Researcher: The target is a NUDIX hydrolase from Bacillales, possibly just one domain of the protein, and the binder is a 94-residue minibinder.

Target sequence: MIYTNVRAFIIRETEQGEEVLVQRRIRSDEQQTPIELPGGRLEEFETLLDCLAREIKEETGLELEKVVDPTDRVETVTNEGFKVECMAPFAVYQTIEGPVDSFGVYFKCKAAGKLLEKGDYTDNIKWITRNELAILLKEDKLSFVDKAGVQFFLNKKKRVTD

Starting binder: QDYRQLLWKAPEEDRKAARAVGRKIRRKFGDQPAEEALALFAKLAEAGEGGLESPLVRRIVQAMIADREARRRRGEPLDDDLSDDDRARRRLAR

The predicted pose of the binder on its target:
């Protein structure tokens, strides 16, 4: 069964330019894990944005404030109570060859609050610049799930005035 | 009772609460028999945690546990909470 992932490019503007929040998981059988973006599995009957907010909060401690790009979200309900949402994410990804099937969506978003300092993500949650993110991509230090998504993000021209 | 029917018909806050408790139980007990999961559920309900003062939330969580136990007894795959990176790592190791 393929689970849908919801993942986040959490961005902020600084004097050094745009920064993105990254993290690293600690596994009991490994000294070092790949760097990844926050995100996780969509649960049954959970909306995409509820999942996004929940995963950001659980993994980083931050509160989702808004999705940056228009999602054009609509929601319909039938007389029987069937609810369906439809929206535009920032990107969709899928593994097309490899050890696991993975499918998901990215949202580019802003979040605020205090980062978690302890727990499963100790010292692994930090803001990095686009240039630092590009270096991580080039050095193959990103989780396999996020490699294509990060390349997709970096290919888009940074908006200085938006 | 199919917990999915209870879940999608529930008010939004009850769905969120039931999911949160279900995740906690799933992460703690994985594929173990339901007895320990039911014991944790009883403790959480007694403490009023996660909206378990709601009878509907309690029904949904009990149905989730029952469904998971039925699948376990039939030898069916159970949902896990592993990230895709962790799944990939385990498959490359075997």

What is the site like?

Modeller: The binder's first two helices face an acidic stretch of the target, Glu43 to Glu46, and nearby Arg54 and Glu58. Its fifth helix lies against target Pro99, Val100, Ser102, Ser143 and Phe144. All structures here are predictions, and effects on binding come from scoring their interfaces, not from measurement.

Researcher: With the starting binder as parent, what happens with valine in place of Arg23 and serine in place of Asp85?

Modeller: Computed binding is about level, so the parent stays. Valine still rests against target Glu43 but gives up arginine's salt bridges to Glu43 and Glu58. Serine loses aspartate's hydrogen bond to target Ser143. Binder Arg27 gains a salt bridge to target Glu55, which may compensate.

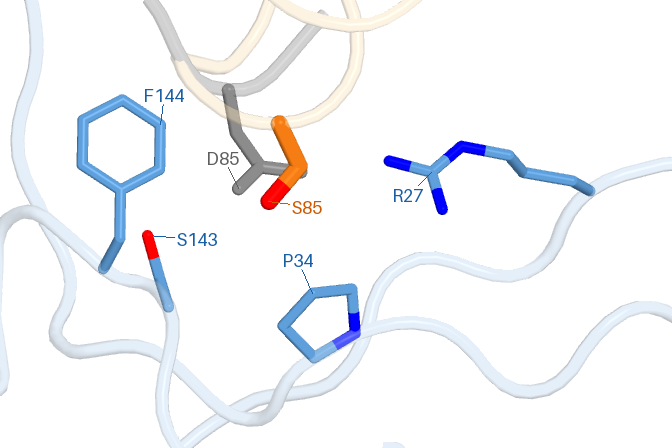
Serine in place of binder Asp85 near Arg27, Pro34, Ser143 and Phe144, with the old side chain gray, the new one orange and target residues blue. Only one of the repeated predictions is pictured each time, with dashes for its possible hydrogen bonds; the description keeps to bonds found in a majority of the models.

Researcher: And methionine in place of Lys16, with phenylalanine in place of Arg23?

Modeller: That design scores below the parent and is dropped. It has no reliable docked position. Lys16 only grazes target Asp50, while Arg23 sits among charged residues that may suit an aromatic ring poorly, but the mutations can't be separated.

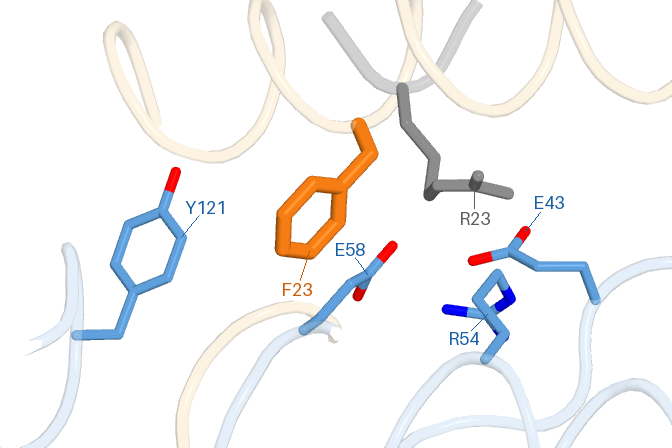
Phenylalanine in place of binder Arg23, with target Glu43, Arg54 and Glu58.

Researcher: What about glutamate in place of Arg23 and tyrosine in place of Asp84?

Modeller: Predicted affinity is lower, and the placement is uncertain, so neither is kept. Glutamate would put negative charge beside target Glu43 and Glu58. Tyrosine brings bulk where aspartate hydrogen-bonds to target Asn5 and Ser102. Either could be responsible.

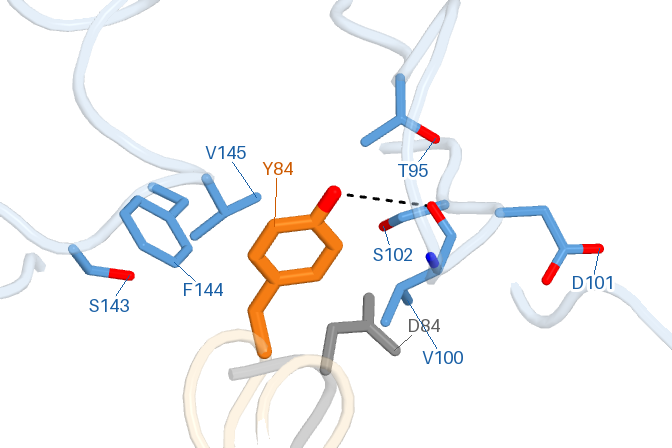
Tyrosine in place of binder Asp84, with target Val100, Ser102, Phe144 and Val145.

Researcher: How does histidine in place of Arg87 fare?

Modeller: It scores about even with the parent, which stays. Arginine lies against target Tyr3, close to the like charge of target Arg41, whereas histidine leans on target Val100. Binder Asp79 and Asp80 lose hydrogen bonds, so any relief from repulsion may be offset.

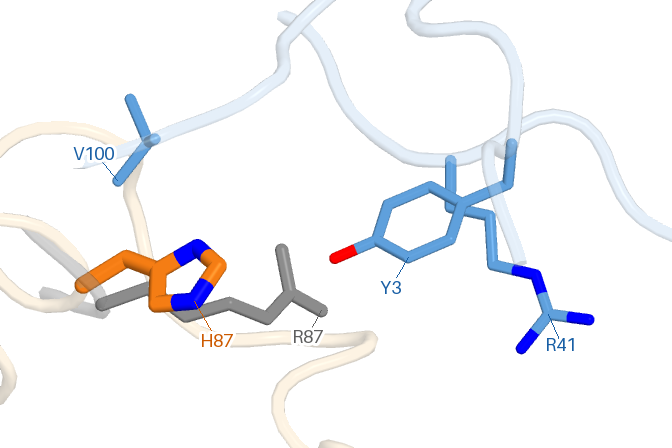
Histidine in place of binder Arg87, with target Tyr3, Arg41 and Val100.

Researcher: Proline in place of Asp86?

Modeller: Predicted affinity hardly moves, and the mutation isn't adopted. The binder shifts, trading aspartate's salt bridge to target Arg27 for a nonpolar contact between the proline and target Pro99. That salt bridge looks dispensable.

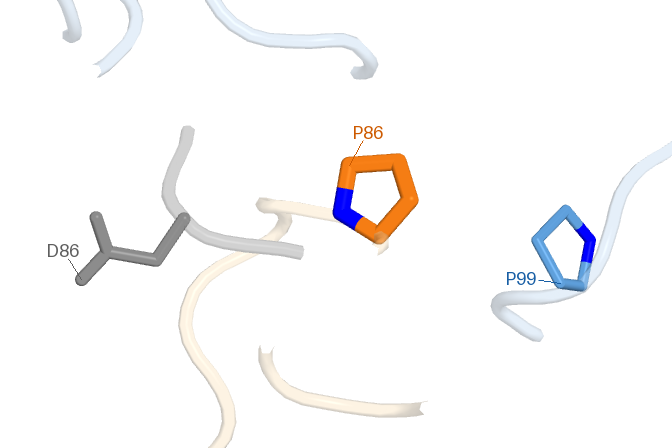
Proline in place of binder Asp86, with target Pro99.

Researcher: What does arginine in place of the binder's Tyr3 do?

Modeller: Computed binding goes down sharply, and tyrosine stays. Its ring lies against target Glu44 and it hydrogen-bonds to that residue. With arginine, no dependable complex emerges. A positive charge might seem ideal beside glutamate, but it apparently can't replace the tyrosine's fit.

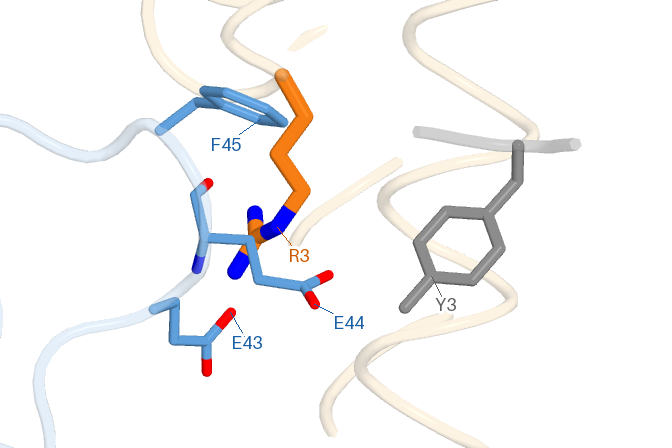
Arginine in place of binder Tyr3, with target Glu43, Glu44 and Phe45.

Researcher: And methionine in place of Leu92?

Modeller: The score is essentially unchanged, so leucine remains. Both side chains rest on target Pro99, which seems content with either hydrophobic partner. Elsewhere, binder Asp84 loses its hydrogen bond to target Asn5 without evident cost.

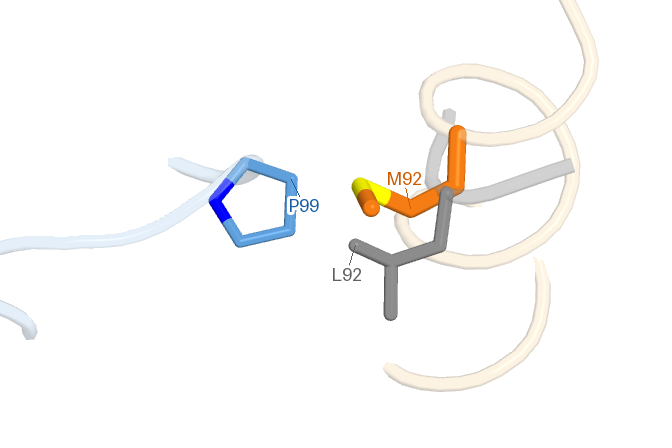
Methionine in place of binder Leu92, with target Pro99.

Researcher: Suppose the binder has asparagine in place of both Tyr3 and Ser83.

Modeller: That design is far inferior by the score and is discarded, with no trustworthy placement. Ser83 only brushes target Arg25, so I suspect the loss of tyrosine against target Glu44. That fits the arginine result, though this pair doesn't isolate it.

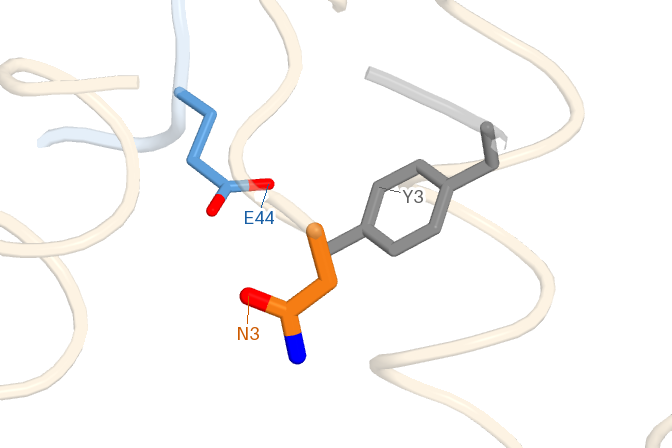
Asparagine in place of binder Tyr3, with target Glu44.

Researcher: What about glutamate in place of Asp85?

Modeller: Computed binding goes up, and this design becomes the parent. Glutamate keeps the hydrogen bond to target Ser143 and the contact with Phe144, then adds packing against Pro34 and a hydrogen bond to the Phe144 backbone. The charge is the same, so the extra reach probably explains the gain.

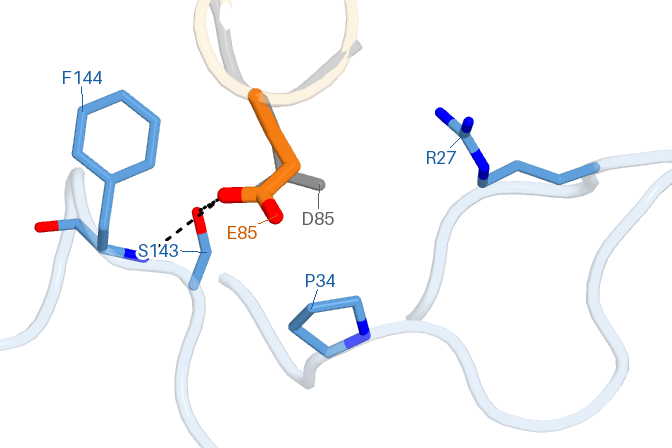
Glutamate in place of binder Asp85, with target Pro34, Ser143 and Phe144.

Researcher: On that parent, aspartate in place of Arg26?

Modeller: Predicted affinity is lower, so arginine is retained. It forms a salt bridge with target Glu43, while aspartate finds no lasting partner. A short acid is probably a poor match for this acidic stretch.

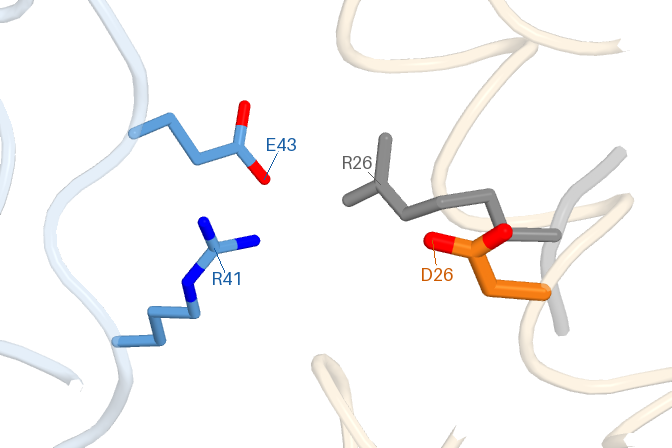
Aspartate in place of binder Arg26, with target Arg41 and Glu43.

Researcher: And serine in place of Lys16, together with glutamate in place of Arg23?

Modeller: This scores far below the parent and is set aside, with no convincing docked arrangement. Both mutations remove positive charge facing target acids: Asp50 for the lysine, Glu43 and Glu58 for the arginine. Repulsion from the new glutamate is plausible, but it never appears without another mutation.

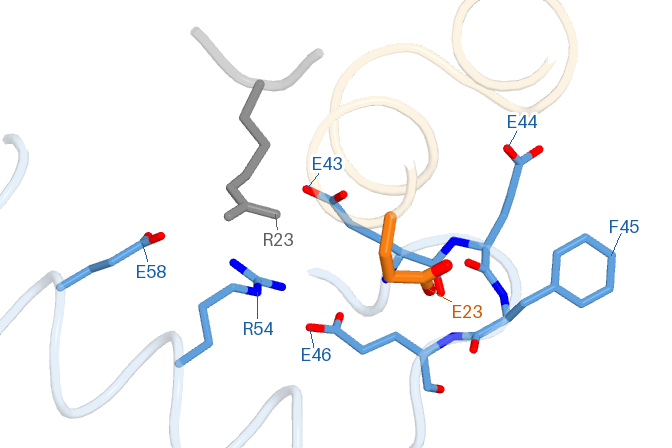
Glutamate in place of binder Arg23, with target Glu43, Arg54 and Glu58.

Researcher: What comes of lysine in place of Ala88 and phenylalanine in place of Arg89?

Modeller: The design is superior by the score, and both mutations carry forward. Lysine keeps alanine's contact with target Phe144 but loses Val100. Phenylalanine gives up a salt bridge to target Glu30, which it now just skims, yet it also removes a positive charge beside target Arg27. That relief may help, though this design alone can't assign the credit.

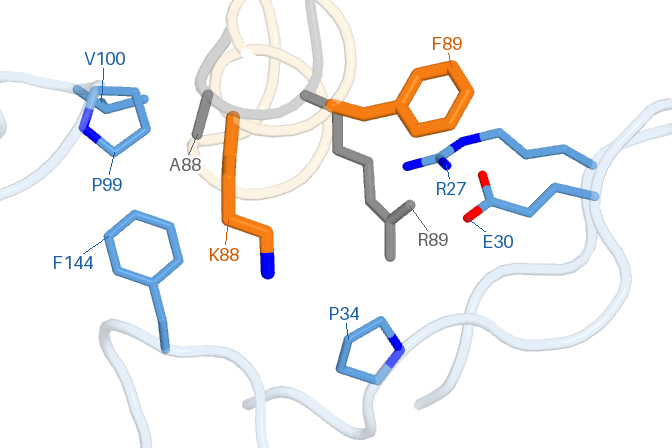
Lysine in place of binder Ala88 and phenylalanine in place of Arg89, with target Arg27, Glu30, Val100 and Phe144.

Researcher: How about tyrosine in place of Arg23, alone?

Modeller: Computed binding goes down steeply, so the parent stands. Tyrosine makes only glancing contact with target Glu43, Arg54 and Glu58, and arginine's salt bridges vanish. Binder Arg27 also loses its bridge to Glu58. Since the valine design held level without those Arg23 bridges, the bulky ring's poor fit may matter more than the missing charge.

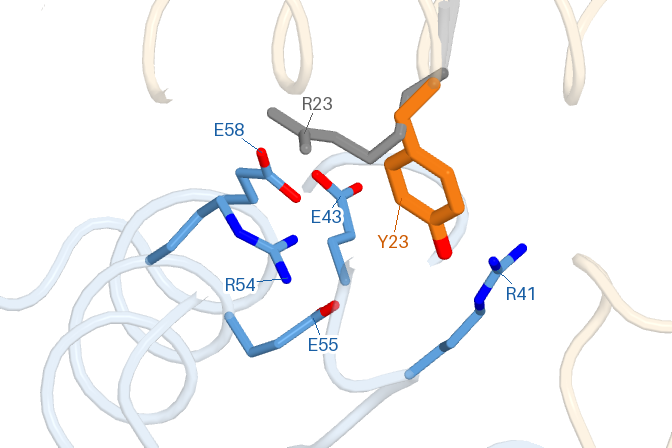
Tyrosine in place of binder Arg23, with target Glu43, Arg54, Glu55 and Glu58.

Researcher: Glutamine in place of Asp84?

Modeller: Predicted affinity is higher, making this the new parent. Both residues hydrogen-bond to target Ser102 and lie against Phe144 and Val145, so their own contacts don't explain it. A neutral amide may be easier to bury beside those hydrophobic groups. Binder Glu85 also regains its hydrogen bond to target Ser143.

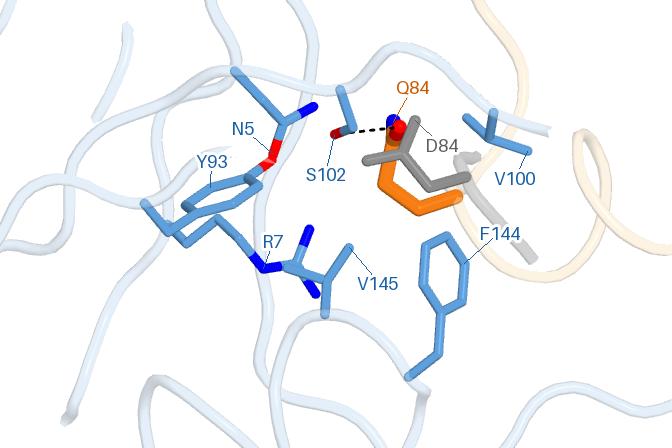
Glutamine in place of binder Asp84, with target Ser102, Phe144 and Val145.

Researcher: What if arginine goes back in place of Phe89?

Modeller: It scores far below the parent, so phenylalanine stays. In this parent the ring lies against target Arg27. Arginine touches the same residue but brings like charges together, and binder Arg87 and Arg91 lose their salt bridges to target Asp101. This isolates Phe89 as valuable here, probably by providing contact without repulsion.

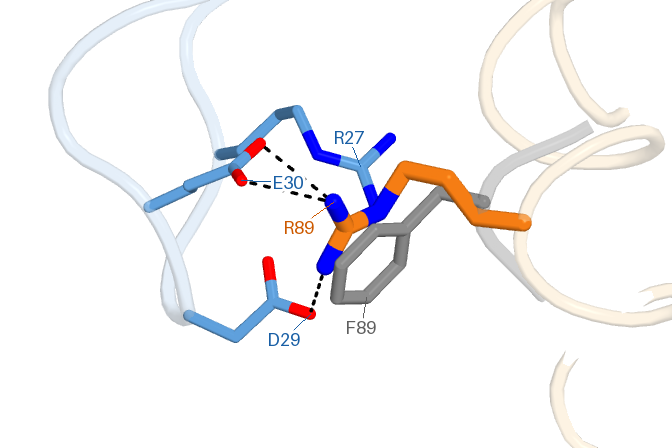
Arginine in place of binder Phe89, with target Arg27, Asp29 and Glu30.

Researcher: And glutamate in place of Asp81?

Modeller: Predicted affinity is much lower, and aspartate is kept. From its binder loop, aspartate forms a salt bridge with target Arg41, despite nearby Glu43. Glutamate holds no consistent contact. The lengthening that helps at position 85 seems to misplace the charge here.

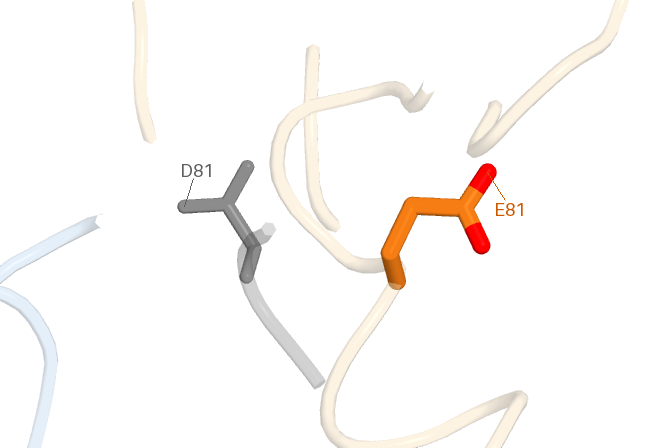
Glutamate in place of binder Asp81, with no target residue near enough to draw.

Researcher: Tyrosine in place of Arg87?

Modeller: By the score it is far inferior, so it isn't kept. Tyrosine still touches target Val100 but loses the salt bridge arginine now makes with Asp101. The binder shifts, and its Asp81, Glu85 and Arg91 lose polar contacts. Histidine was tolerated in the starting binder, which lacked that bridge, so the cost may reflect the changed surroundings or tyrosine's size.

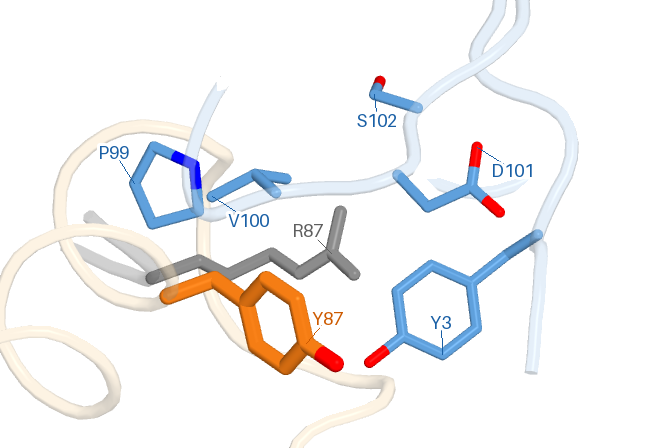
Tyrosine in place of binder Arg87, with target Pro99, Val100 and Asp101.

Researcher: What about histidine in place of Arg19?

Modeller: Computed binding stays about the same, and the parent is retained. Histidine keeps the hydrogen bond to the target's Glu44 backbone, loses that to Phe45 and adds one to Glu43. Hydrogen bonding here seems to serve without a full positive charge.

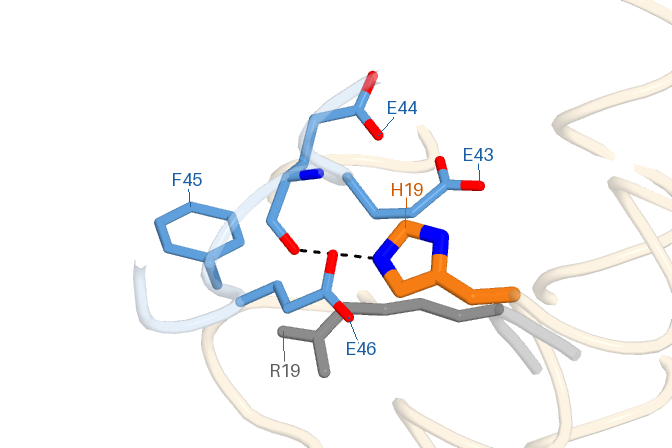
Histidine in place of binder Arg19, with target Glu43, Glu44, Phe45 and Glu46.

Researcher: Which design is best overall?

Modeller: The one carrying Gln84, Glu85, Lys88 and Phe89. It scores far above the starting binder, and its interface is predicted with confidence.

Final binder: QDYRQLLWKAPEEDRKAARAVGRKIRRKFGDQPAEEALALFAKLAEAGEGGLESPLVRRIVQAMIADREARRRRGEPLDDDLSQEDRKFRRLAR

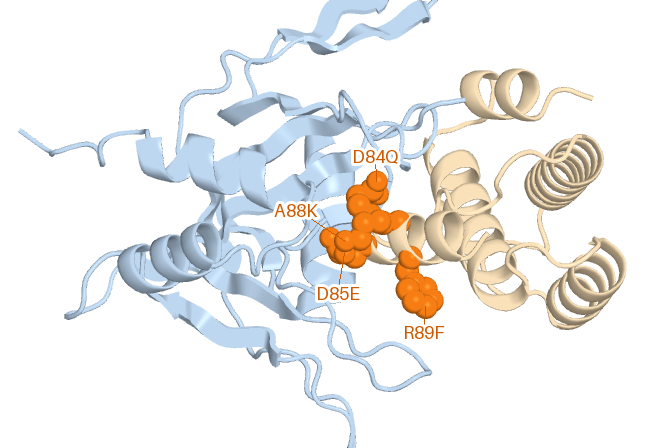
The whole final complex, with the target pale blue, the binder pale orange and side chains that differ from the start as orange spheres.

Researcher: So what does this target want from a binder?

Modeller: At the target's acidic stretch, the predictions favor binder Tyr3 against Glu44 and arginines at 23 and 26 pairing with Glu43. Position 19 accepts arginine or histidine as a hydrogen-bonding partner. Binder Leu7 and Trp8 cover target Phe45, though neither is varied here.

Further along, they favor a short acid at binder position 81 for target Arg41, a neutral amide at 84 beside Ser102 and Phe144, and a longer acid at 85 reaching Ser143 and the Phe144 backbone. They also favor arginine at 87 for target Asp101, phenylalanine at 89 against target Arg27, and leucine or methionine at 92 on Pro99. Lys88 comes along without separate evidence.

The predictions argue against replacing binder Tyr3, putting aromatic rings at 23 or tyrosine at 87, placing acids at 26 and probably 23, lengthening Asp81, or setting arginine at 89 beside the target's Arg27.